Redesigning an antibody against a bacterial DUF4926 protein

The target was a bacterial DUF4926 domain-containing protein: MTATALRQAIDSGKPFRLRSGDGAVIDVPTRDHAFVNPTGRLVVVFTDDDGARVLDVALVTAIDYDKAPEDLSGNGGR

The starting antibody Fv, with each chain numbered sequentially, was: VH: QVQLQESGAEVMKPGASVKISCKATGYTSRADSIEWMKQRPGGGLEYIGEIWPYLGMTYYNEKFKGKATFTADTSSNTAYMQLSSLTSEDSAVYYCARWHGPNKYWGQGTTLTVSS VL: DIELTQSPATLSVTPGDSVSLSCRASQSIENAVHWYQQKSHEPPRLLIKYASTLLSGIPSRFSGSGSGTDFTLSINSVETEDFGMYFCGQNYEAPKTFGGGTKLEIK

All structures and changes in binding described here were predicted, not measured.

The first trial made the change H:G101H (H: and L: mark the antibody's heavy and light chains, and target residues have no prefix). Swapped into the starting design, it did not appreciably alter predicted binding. The glycine, in CDR-H3, had only grazed D11 and R31. Histidine lay against both and hydrogen-bonded with them, while H:A31 picked up F35. Burying polar groups costs them their bonds to water, which may have cancelled the gain. The starting design remained the template, the best design so far and the base for the next change.

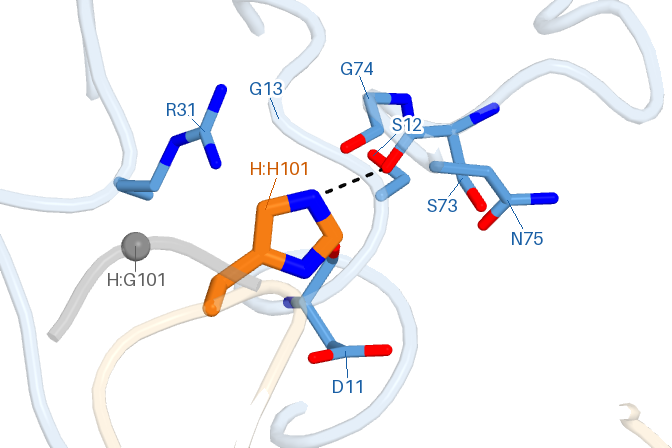
H:G101H near D11 and R31, with the old side chain in gray, the new one in orange and target residues in blue. The close-ups each come from a single predicted structure, whose polar contacts are dashed; the text goes by what most predictions agree on, which may be fewer bonds.

With H:E50M, the binder was predicted to grip the target far worse. The glutamate in CDR-H2 had rested against P38, and the methionine variant could not be placed on the target with confidence. A greasy side chain might seem a natural partner for proline, so that contact did not explain the loss. The glutamate stayed.

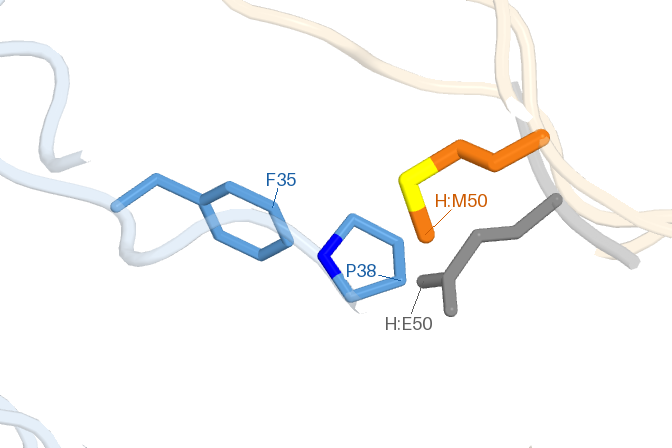
H:E50M beside F35 and P38.

Under L:A32H, predicted affinity fell steeply. This CDR-L1 alanine had just brushed T4, on a target helix, and with histidine no reliable binding mode emerged. The ring probably needed more room than the site offered, and the change was dropped.

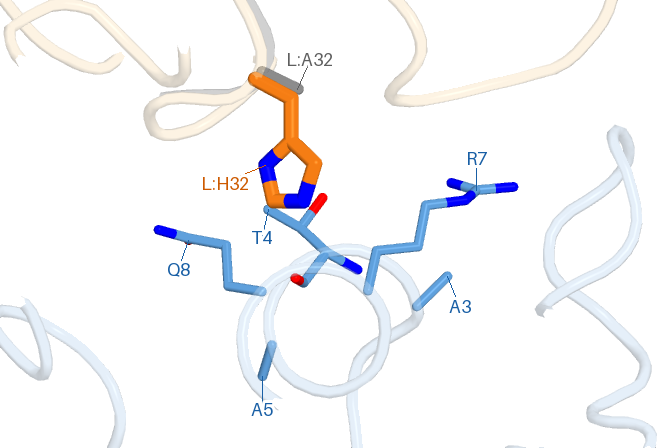
L:A32H laid onto the template's pose, near T4, R7 and Q8.

The L:S50 variant, made by the change L:Y50S, seemed in the prediction to have far lower affinity than the template. The CDR-L2 tyrosine had lain across T4, Q8 and D11, successive turns of one helix face. With serine, the position of the antibody became uncertain, plausibly because so short a side chain could not cover that surface. The tyrosine was kept.

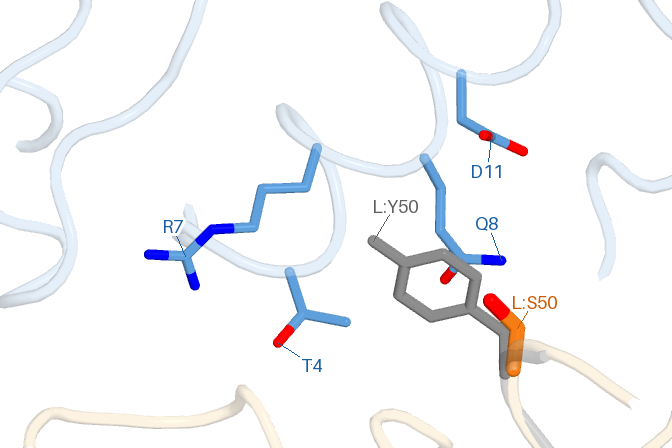
L:Y50S laid onto the template's pose, with T4, R7, Q8 and D11.

Against the template, H:W52Y was predicted to make a better binder. Tryptophan in CDR-H2 had packed against F35 and P38. Tyrosine kept both contacts and added a hydrogen bond to the backbone of V36, although H:A31 lost touch with F46 and L:A94 with P38. The new bond may have helped, or a slimmer side chain may simply have fitted better. This variant became the template.

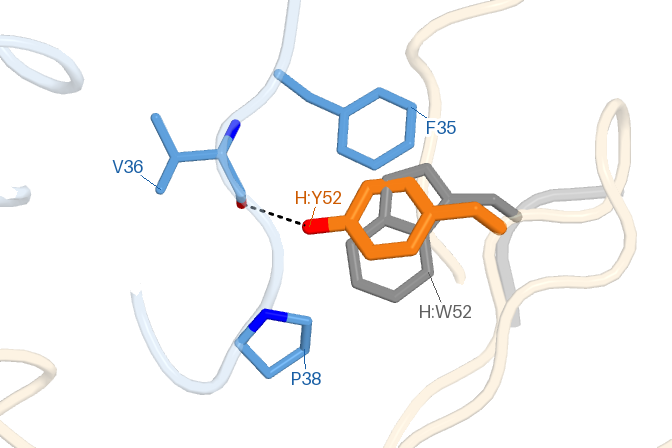
H:W52Y with F35, V36 and P38.

Were the binder to take on H:Y54F and H:Y59H together, the expected result would be a loss of binding. Phenylalanine at H:54 met F46 just as tyrosine had. At H:59, tyrosine had covered P38 and T39 in a target loop, whereas histidine reached only P38, and L:A94 now touched T39. Thinner coverage of the loop was a possible cause, but neither change was tested alone. Both were discarded.

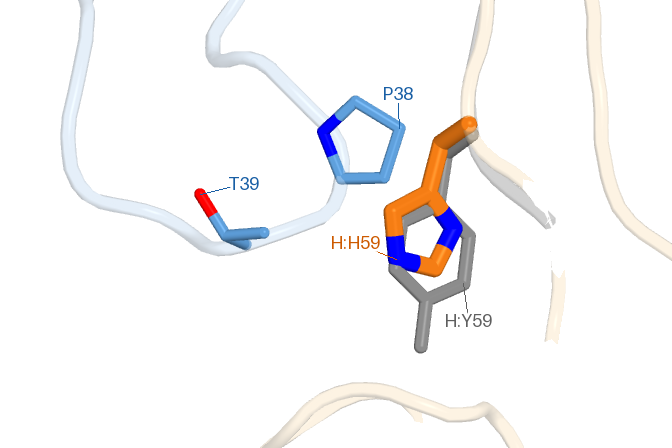
H:Y59H beside P38 and T39.

Introduced into the template, H:R30W severely impaired predicted binding. The CDR-H1 arginine had packed against F46 and hydrogen-bonded to the backbone of T47, with the acidic D50 nearby. Tryptophan made only glancing contact with D32, F46 and D50. A rigid ring apparently could not replace a long, flexible chain with a polar tip, so arginine remained.

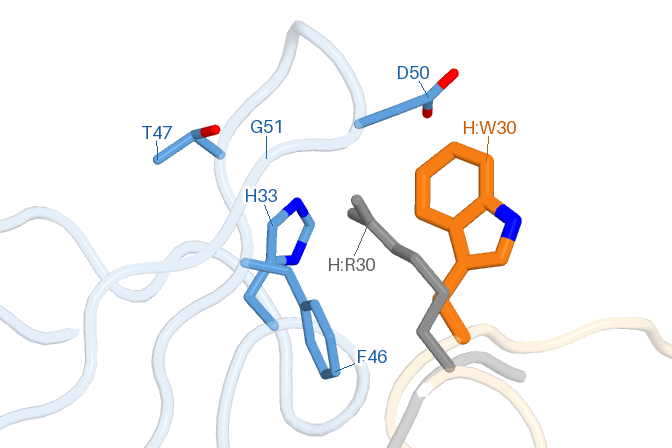
H:R30W near F46, T47 and D50.

With L:S52V, the modelled grip on the target was about the same. The CDR-L2 serine had no consistent partner, and valine merely skimmed S73 near the target's C-terminus. The position seemed too peripheral to matter much, and the template was unchanged.

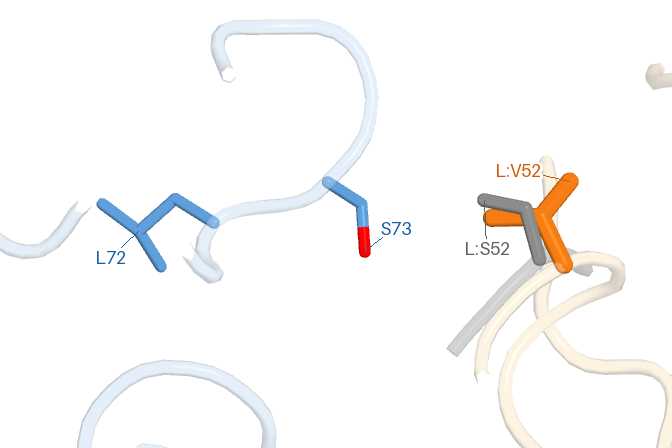
L:S52V near L72 and S73.

Under the paired changes H:Y59R and L:Y92F, computed affinity dropped sharply. H:Y59 had covered P38 and T39, while L:Y92 in CDR-L3 had only lightly touched T4. The variant had no dependable pose to inspect. Trading a flat ring for a charged chain may have disturbed the contact with the loop, but the lost light-chain hydroxyl could also have mattered. Neither change was kept.

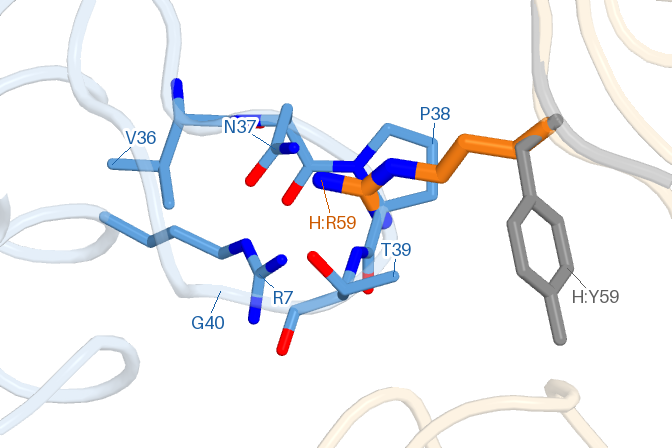
H:Y59R laid onto the template's pose, near N37, P38 and T39.

The predicted affinity of the L:A32V variant appeared far lower than the template's. Valine replaced the alanine at the edge of T4, and the complex could no longer be modelled confidently. Since both a polar ring and a modest nonpolar branch had fared badly here, size looked like the shared problem. Alanine stayed.

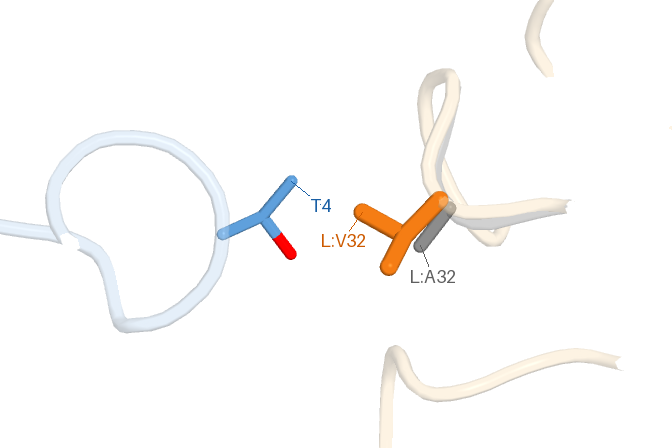
L:A32V laid onto the template's pose, beside T4.

Compared with the template, H:P102G was predicted to leave the antibody a better binder. The CDR-H3 proline had pressed against R31, whereas glycine only brushed R31 and D11. Contacts alone did not account for the gain. Proline restricts the backbone and glycine frees it, so the loop may have settled more comfortably. The change joined H:W52Y in the template.

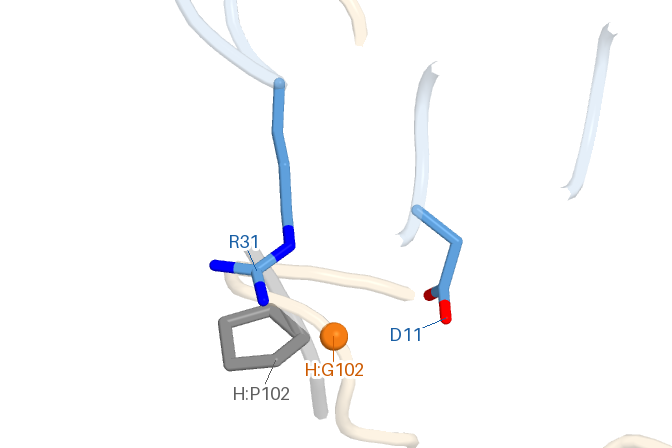
H:P102G with D11 and R31.

If the binder took on L:E30P, the predicted result would be a large loss of binding. In the template, this glutamate made only faint contact with T2 and T4, and the proline variant gave no trustworthy pose. Such light contacts seemed unlikely to explain so much. Proline may instead have distorted CDR-L1, which also carried L:N31 and L:A32. The change was set aside.

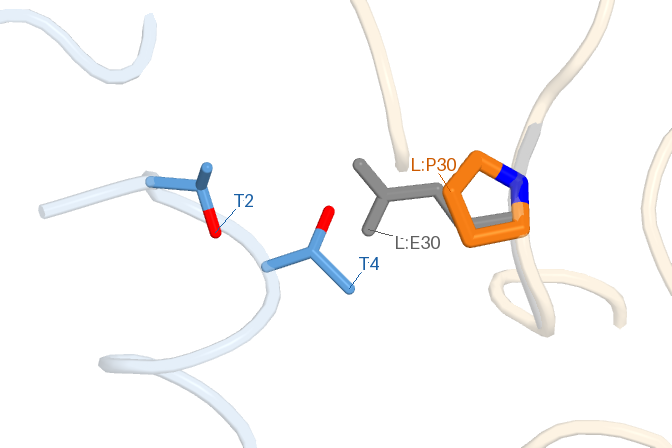
L:E30P laid onto the template's pose, near T2 and T4.

Placed in the template, H:A31S left predicted binding essentially unaltered. The CDR-H1 alanine had sat against D32 and F35. Serine retained both contacts and added a hydrogen bond to the backbone of D32. As at H:101, extra hydrogen bonding brought no clear benefit, and the alanine was retained.

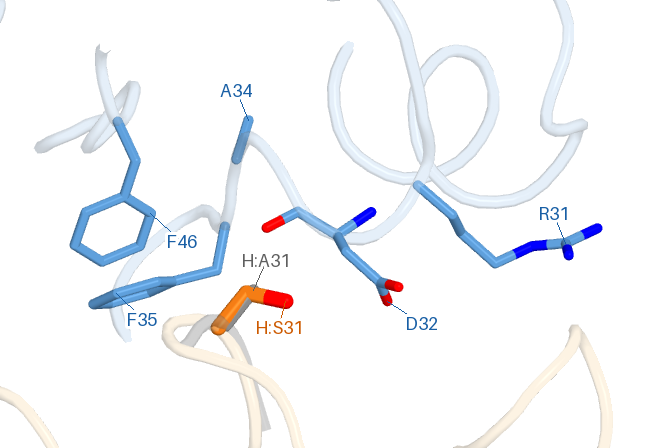
H:A31S near D32, F35 and F46.

With H:Y52M and H:Y54S together, the binder was predicted to hold the target more tightly. Methionine gave up the tyrosine's contact with P38 and its bond to V36, and instead lay across F35, V44 and F46, a hydrophobic patch on the target's strands. Serine at H:54 largely withdrew from F46, where a tyrosine had packed.

The surroundings shifted too. H:S33 met F35, H:M57 moved from F35 to V44, and L:A94 regained P38. H:R30 lost its salt bridge to D50, while H:D32 was no longer close to the target's like-charged D32. Perhaps the smaller residue at H:54 let the flexible methionine spread over the patch, but the two effects could not be separated. Both changes entered the template.

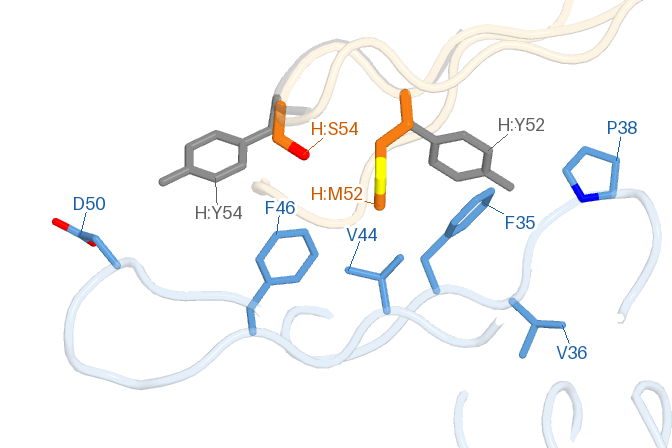
H:Y52M and H:Y54S with F35, P38, V44 and F46.

Under L:A32I combined with L:Y50F, predicted affinity moved far downward. The alanine had skimmed T4 and the tyrosine had packed against Q8 and D11, but the variant found no convincing position on the target. Isoleucine fitted the pattern of larger residues faring badly at L:32, so this trial could not show whether the tyrosine's hydroxyl mattered. Both changes were dropped.

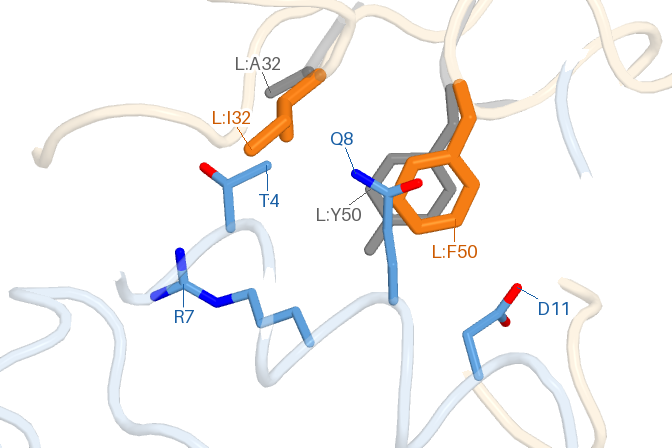
L:A32I and L:Y50F laid onto the template's pose, with T4, R7, Q8 and D11.

The best design overall differed from the start by H:W52M, H:Y54S and H:P102G. It was predicted to bind far better, with a confidently modelled interface. Its sequence was: VH: QVQLQESGAEVMKPGASVKISCKATGYTSRADSIEWMKQRPGGGLEYIGEIMPSLGMTYYNEKFKGKATFTADTSSNTAYMQLSSLTSEDSAVYYCARWHGGNKYWGQGTTLTVSS VL: DIELTQSPATLSVTPGDSVSLSCRASQSIENAVHWYQQKSHEPPRLLIKYASTLLSGIPSRFSGSGSGTDFTLSINSVETEDFGMYFCGQNYEAPKTFGGGTKLEIK

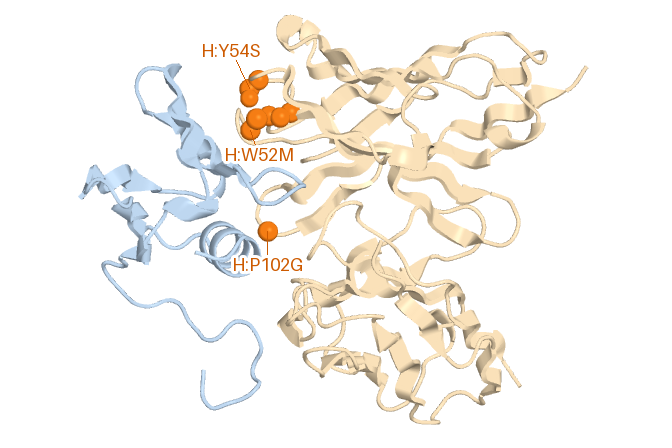
The whole final complex, with the target in pale blue, the binder in pale orange and the side chains that differ from the start as orange spheres.

On the heavy-chain side, the predictions favored flexible hydrophobic cover for F35, V44 and F46. H:M52, paired with a small H:S54, spanned the patch, and H:L55 and H:M57 joined it at V44. At the rim, they favored arginine at H:30 to reach F46 and the T47 backbone, beside a hydrogen bond from H:S29 to D32. The P38 and T39 loop was best served by keeping H:E50 and H:Y59, and glycine was preferred to proline at H:102, near R31.

On the light-chain side, the predictions favored a broad ring at L:50 against Q8 and D11, and a side chain as small as alanine at L:32. Polar contacts completed the hold on this helix: L:N31 with Q8, the L:N91 backbone with R7, and a salt bridge from L:K49 to D11. The changes to avoid were added bulk at L:32, serine at L:50, proline at L:30, methionine at H:50 and tryptophan at H:30, with replacements for H:Y59 also suspect. Extra hydrogen bonds from H:31 or H:101 offered no clear predicted gain.